# Shaping a minibinder for a Rhodospirillaceae cyclase/dehydrase

The target is a cyclase/dehydrase from Rhodospirillaceae. Its binding site combines a loop between strands with a helical stretch rich in leucines and charged residues.

Target sequence: MARYHAERPVPFSADQMFDLVADVERYPEFVPWWTAARVTHTTPTLYHTTQSMGLGPVHLTFASETHLRRPERIHVTATGGGVRTLVLTWQFTPRPQGCLTRLDMTLEMTSPALDLLVGRLSREAARTLVEAFERRARAVYPRHGRLARPGLTRP

Starting binder, a 67-residue minibinder with three helices: DRRRDRLRRDLARLFERAVRTGDEEEFARDVERAFDRFEEEGGSEDGAVAIYQDAAAEYNRAYRRRR

Here is the predicted structure of the unmutated complex.
């Protein structure tokens, strides 16, 4: 079972980063290995997702549960579709000029050879995800928007 | 860079083969060998992973366009 973590201070509020990460159906637009995501059921604190990720020709399609504590924490668990265990824990800690965005990730595949390869490919996955979300935040939030209120997306 | 281009070509062939055969174990072993060669030629592990991720992203975009 491989574990990865990354954290990065970003000039966006915890609410902004939380809302961006919670919008899982947008991941295929900017996360290179995410190929599909569909939210299938939602409550204020939980949603179910069918997600697909690609490692080139190897495709993983799995169901996941996402637990939400806005704005500070998103916890994702998944199994199935070749994945023995996937756990993602996002934390957004408020800072005076934004937030500290942290991701902890655990991944294990059912195939031993794939688990070894994925372990090697995923060494930087947490950092890559955090960086991708910061880049996405700069693209979708207004220029003054490190403290822009969530939900003000159409000036 | 010659070793980056070689790894890129190797991965393209391995991707096509994996689709044809469906053999994930063989694919994983073949990619590990390609990474090992790249690193023996002076490439970094981070470099190999980055090249793989670029190749996979191109493949994943084609996959998404099917739906």
């Amino acid at each position: 079972m491989a574990r990865y973590h990354a954290e990065r201070p970003v000039p966006f509020s915890a609410d902004q980063m939380f809302d961006l990460v919670a919008d899982v159906e947008r991941y295929p637009e900017f996360v290179p290995w995410w190929t599909a995501a569909r939210v299938t059921h939602t409550t204020p604190t939980l949603y179910h997702t069918t997600q697909s990720m690609g490692l080139g020709p190897v495709h993983l399609t799995f169901a996941s549960e996402t637990h939400l504590r806005r704005p500070e924490r998103i916890h994702v668990t998944a199994t199935g579709g070749g994945v023995r265990t996937l756990v993602l824990t996002w934390q957004f800690t408020p800072r005076p000029q934004g937030c500290l965005t942290r991701l902890d990730m655990t991944l294990e595949m059912t195939s031993p050879a794939l688990d070894l390869l994925v372990g090697r490919l995923s060494r930087e996955a947490a950092r890559t995800l955090v960086e991708a979300f910061e880049r996405r935040a700069r693209a979708v939030y207004p220029r003054h928007g490190r403290l822009a209120r969530p939900g003000l997306t159409r000036p | 860079d010659r070793r980056r281009d070689r790894l890129r070509r190797d991965l393209a062939r391995l991707f096509e083969r994996a689709v044809r055969t469906g053999d994930e174990e063989e694919f994983a072993r073949d990619v590990e060998r390609a990474f090992d060669r790249f690193e023996e030629e002076g490439g970094s592990e981070d470099g190999a992973v980055a090249i793989y991720q670029d190749a996979a992203a191109e493949y994943n975009r084609a996959y998404r366009r099917r739906r």

All structures and binding effects described here are predicted by computer, not measured in a laboratory. Each design mutates the best binder so far, called the reference, and its mutations carry forward only if it becomes the new reference.

## Helix 3 and the charged patch

What does E45Q+Y52I do? In helix 3, E45 forms salt bridges with target R120 and R123, while Y52 touches target L55 and L121 and hydrogen-bonds to L55's backbone.

Result: Predicted affinity falls. Q45 only grazes the arginines, and I52 keeps just the nonpolar L55 contact. Lost charge pairing and reduced bulk may both contribute.

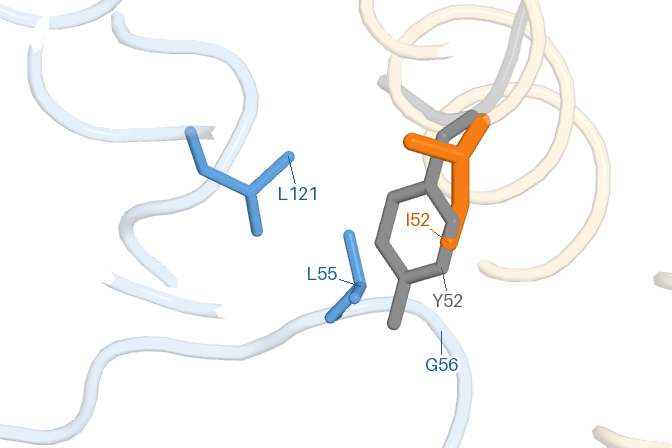
Y52I beside target L55, G56 and L121, with the old side chain gray, the new one orange and target residues blue. These views use one predicted model apiece and draw its polar contacts as dashes; the description keeps to bonds found in a majority of the models.

How does Y59N+Y63Q fare? Further along helix 3, Y59 rests against target G56 and P57, and Y63 against target H59.

Result: Predicted affinity holds steady. N59 hydrogen-bonds to G56's backbone and Q63 to H59, perhaps offsetting the lost ring contacts.

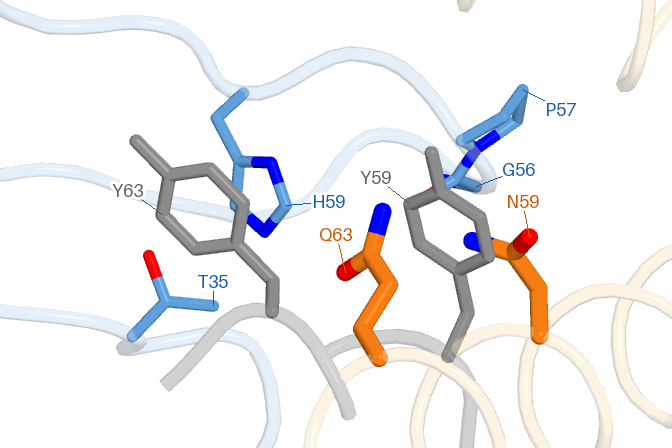
Y59N+Y63Q near target T35, G56, P57 and H59.

What about F15L+E39P? F15 in helix 1 covers target G56 and P57, and E39 in helix 2 pairs with target R120.

Result: The design is expected to be a much weaker binder. L15 still meets the loop, but P39 loses the salt bridge. Proline, lacking a backbone amide hydrogen, may also disturb helix 2.

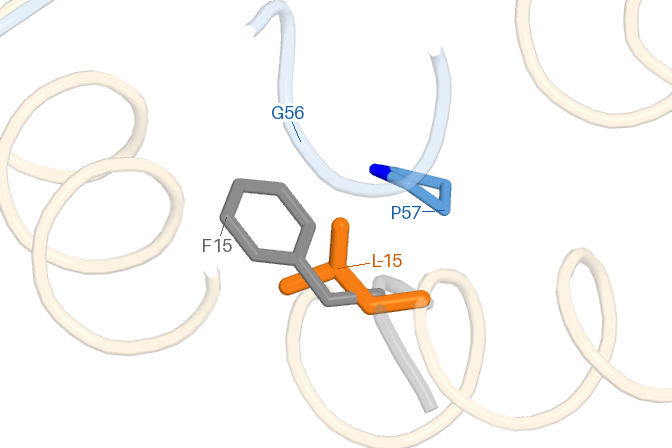
F15L opposite target G56 and P57.

What follows from E24A+E39Y? In helix 2, E24 touches target V58 and L114, while E39 pairs with target R120.

Result: The design roughly matches the reference in silico. Both new residues only brush the target, and binder D36 also loses its R120 bridge. New contacts, including binder E32 with target L116, may compensate.

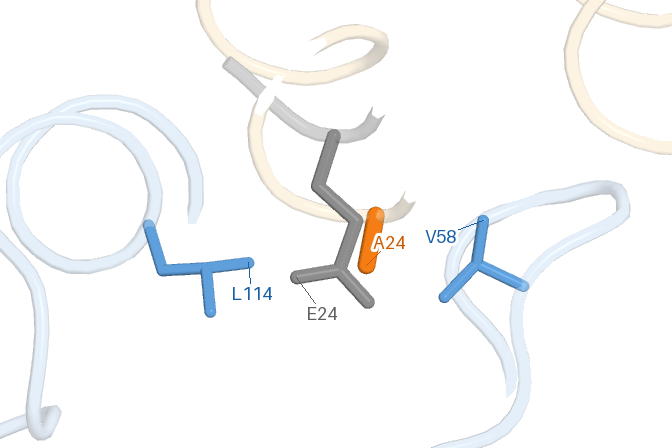
E24A near target V58 and L114.

What does Y52F+Q53F do? Y52 contacts target L55 and L121, hydrogen-bonding to the former's backbone, while neighboring Q53 hardly reaches target W33 and L121.

Result: Predicted affinity rises, and this becomes the reference. F52 gives up the hydrogen bond but keeps both leucines, and F53 nestles against target W33, L121, E124 and A125. Burying more nonpolar surface probably helps, though neither mutation is tested alone.

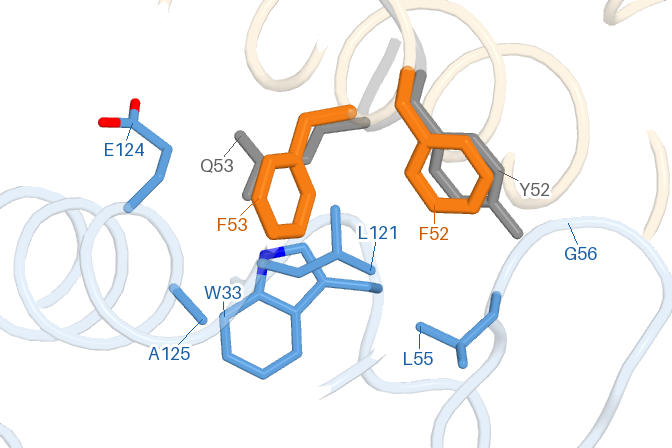
Y52F+Q53F among target W33, L55, L121, E124 and A125.

How does V49L+N60S compare? In helix 3, V49 sits against target L121 and E124, and N60 hydrogen-bonds to target P32's backbone.

Result: It underperforms in silico. L49 keeps the same partners, while S60 makes no lasting contact. Crowding at 49 or the lost hydrogen bond could be responsible.

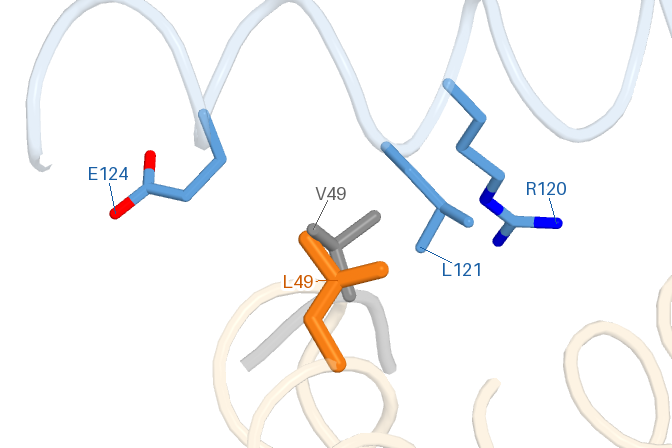
V49L beside target R120, L121 and E124.

## Around the target's loops

What happens with E25L+Y59V? E25 in helix 2 hydrogen-bonds to target S111, and Y59 lies over target G56 and P57.

Result: Predicted affinity falls sharply. L25 trades the hydrogen bond for contact with target A113, and V59 scarcely reaches the loop. Unlike the earlier asparagine, valine offers no side-chain hydrogen bond in exchange for the ring, which may matter.

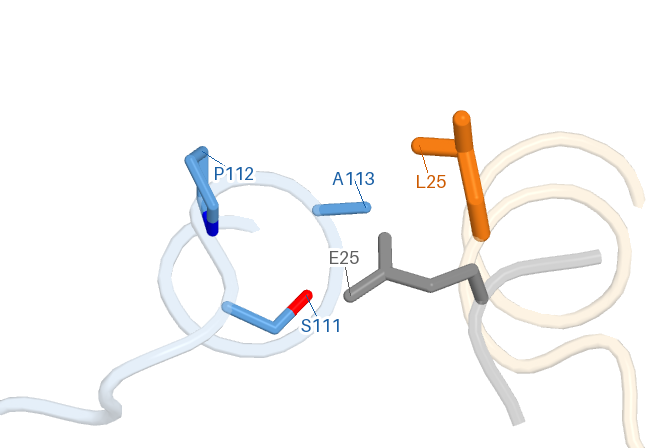
E25L near target S111, P112 and A113.

What comes of F27D+E45W? F27 in helix 2 leans on target P57 and V58, while E45 pairs with target R120.

Result: A weaker binder is expected. D27 retains only P57, and W45 lies against R120 without a salt bridge. Placing a carboxylate beside nonpolar loop residues is probably costly.

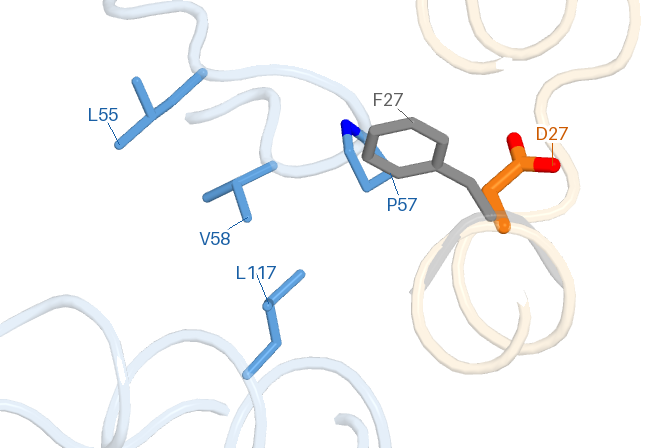
F27D among target L55, P57, V58 and L117.

How does E24F+N60Q perform? E24 touches target V58, and N60 hydrogen-bonds to target P32's backbone.

Result: Predicted affinity falls. F24 spreads across target P57, V58 and L114, and Q60 moves to target G54. Backbone hydrogen bonds disappear, both at P32 and between binder E32 and target L117, possibly outweighing the added contacts.

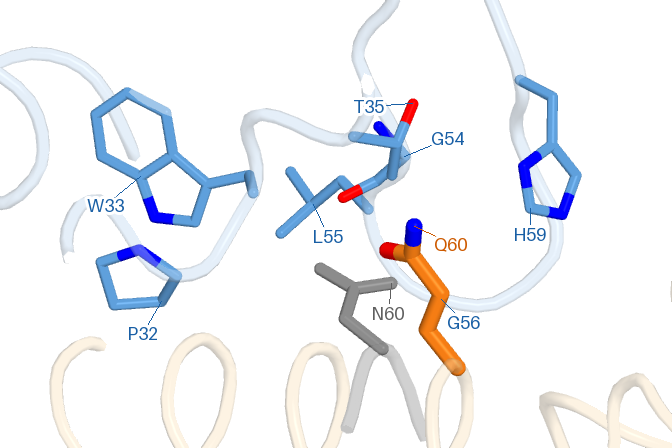
N60Q near target P32, W33, G54 and L55.

What does E25M+E39P do? E25 hydrogen-bonds to target S111, and E39 forms a salt bridge with target R120.

Result: The design underperforms by a wide margin in silico. M25 touches target A113 instead, and P39 has no stable partner. Since E39Y loses the same bridge in a design with little predicted change, helix distortion by proline is a plausible contributor.

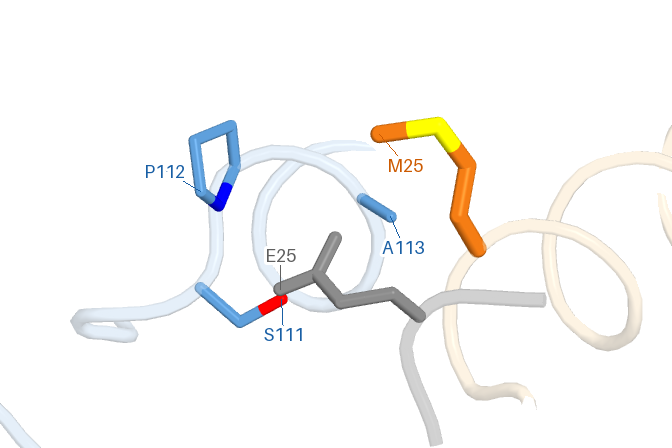
E25M beside target S111, P112 and A113.

And F15V+E25Y? F15 covers target G56 and P57, while E25 hydrogen-bonds to target S111.

Result: Predicted affinity falls steeply. V15 reaches only P57, Y25 shifts to target A113, and binder N60 loses its hydrogen bond. Thinner coverage of the loop may compound the polar losses.

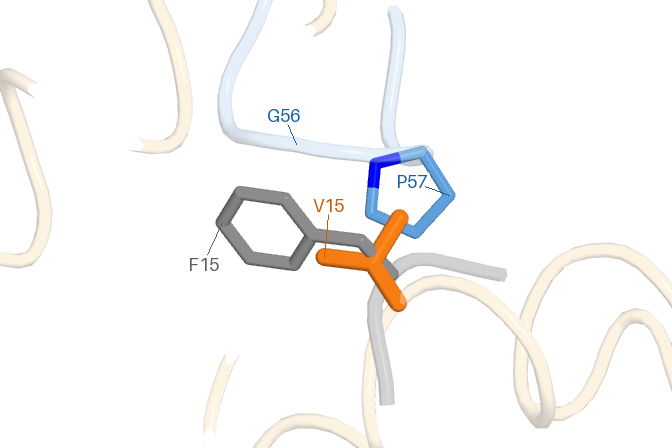
F15V opposite target G56 and P57.

Where does E25V+N60T lead? E25 and N60 hydrogen-bond to target S111 and target P32's backbone, respectively.

Result: This design is expected to be a weaker binder. V25 only skims target S111 and A113, and T60 holds no steady contact. With the rest of the interface unchanged, the missing hydrogen bonds are a likely cause, although β-branched residues also suit helices poorly.

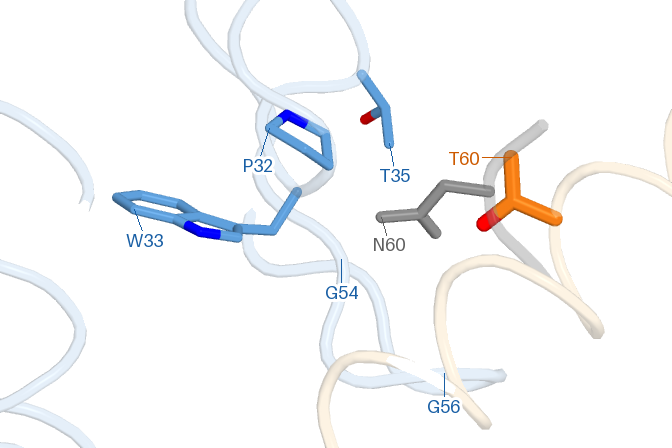
N60T near target P32, W33, T35 and G54.

## The helical face and its rim

What is the effect of A28L+A57F? A28 in helix 2 tucks against target A113, L114 and L117, while A57 in helix 3 grazes target P32.

Result: Predicted affinity falls a long way. L28 keeps the same neighbors and F57 reaches P32, but binder V31 and E32 lose contacts with L117. The larger residue at 28 may wedge the helices apart.

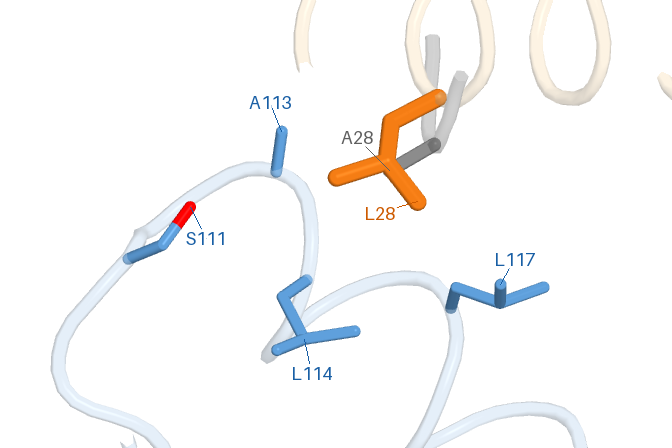
A28L among target S111, A113, L114 and L117.

How does V49A+N60Q fare? V49 contacts target L121 and E124, and N60 hydrogen-bonds to target P32's backbone.

Result: It outperforms in silico and becomes the reference. A49 keeps both partners, Q60 has no settled contact, and binder E45 loses its bridge to target R120. These contacts do not explain the gain. Alanine may fit more easily or stabilize the helix, but its effect is not isolated.

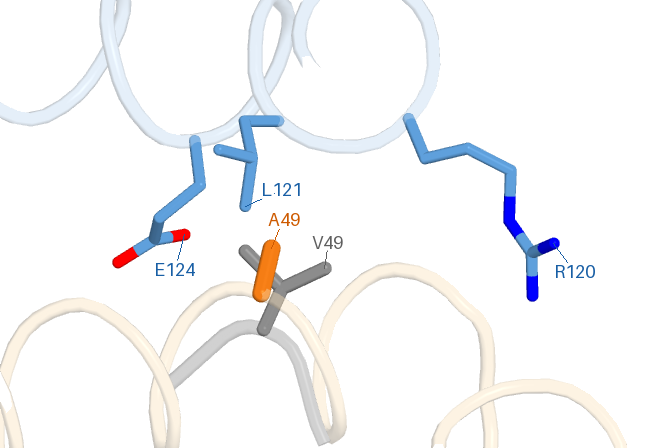
V49A beside target R120, L121 and E124.

What about E24F+Y63E? E24 touches target V58, while Y63 now has no consistent partner.

Result: Predicted affinity is essentially unchanged. F24 adds contact with target P57, and E63 just brushes target H59. Both positions may be too peripheral to matter much.

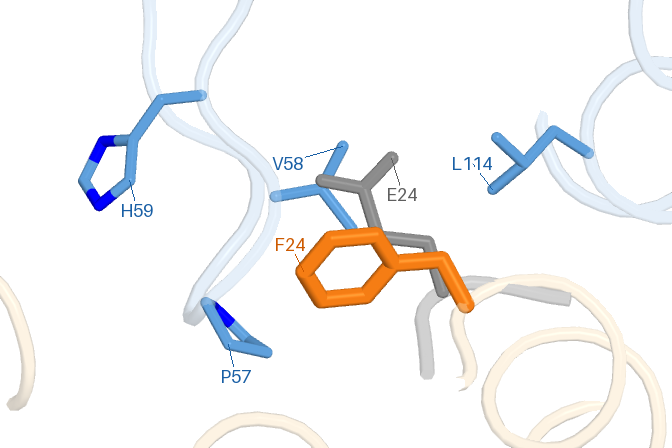
E24F near target P57, V58, H59 and L114.

What does A18G+E24R do? A18 in helix 1 lightly touches target P57, and E24 rests on target V58.

Result: The design performs about like the reference in silico. G18 remains marginal, while R24 keeps V58 and hydrogen-bonds to target H59's backbone. That may balance binder Y59 losing contact with target G56 and P57.

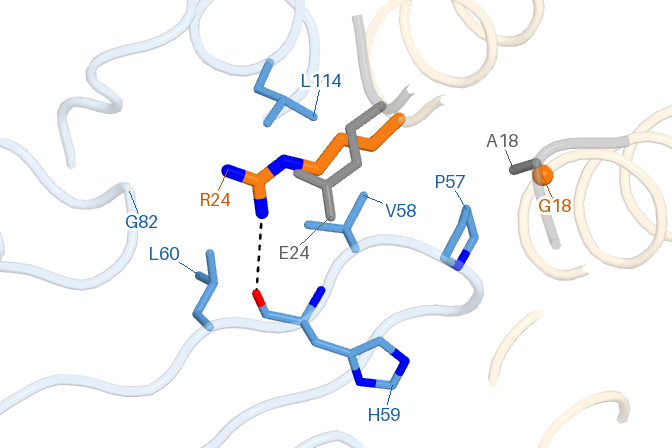
A18G+E24R near target P57, V58, H59 and L114.

How does F15L+A28V compare? F15 covers target G56 and P57, and A28 fits against target A113, L114 and L117.

Result: A much weaker binder is expected. L15 hardly meets the loop, V28 loses L114, and binder V31 parts from L117. This echoes the earlier designs that shrink 15 or enlarge 28, suggesting that size matters at both.

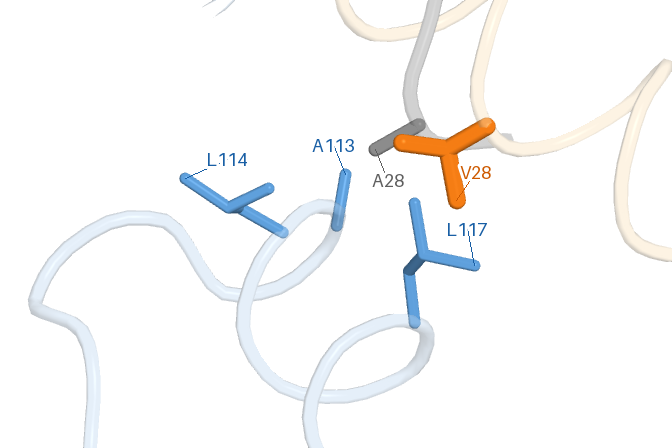
A28V beside target A113, L114 and L117.

## The whole interface

The best design carries V49A+Y52F+Q53F+N60Q. It is expected to be a much stronger binder than the start, and its interface is predicted with confidence.

Final sequence: DRRRDRLRRDLARLFERAVRTGDEEEFARDVERAFDRFEEEGGSEDGAAAIFFDAAAEYQRAYRRRR

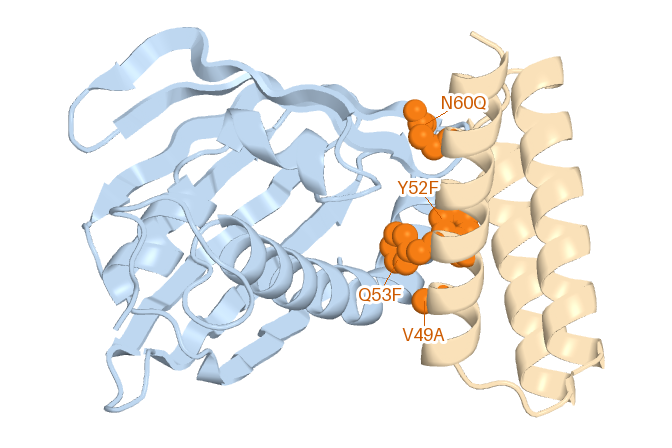
The final complex, with the target pale blue, the binder pale orange and the side chains of V49A+Y52F+Q53F+N60Q as orange spheres.

The predictions favor an aromatic center, with binder F52 and F53 covering target W33, L55 and L121 beside a small residue at 49. Binder F15, F27 and Y59 surround the target's P57 loop, while small A28 appears to let helix 2 lie close to target L117.

Around this center, they favor acidic side chains: binder E32, D36 and E39 pair with target R120, D46 pairs with target R123, and E25 hydrogen-bonds to target S111. Binder positions 24 and 63 look more permissive.

Because mutations come in pairs, individual effects remain inferences. Still, the predictions argue against shrinking F15, enlarging A28, placing aspartate at 27, replacing E25 with a hydrophobic residue, or putting proline at 39.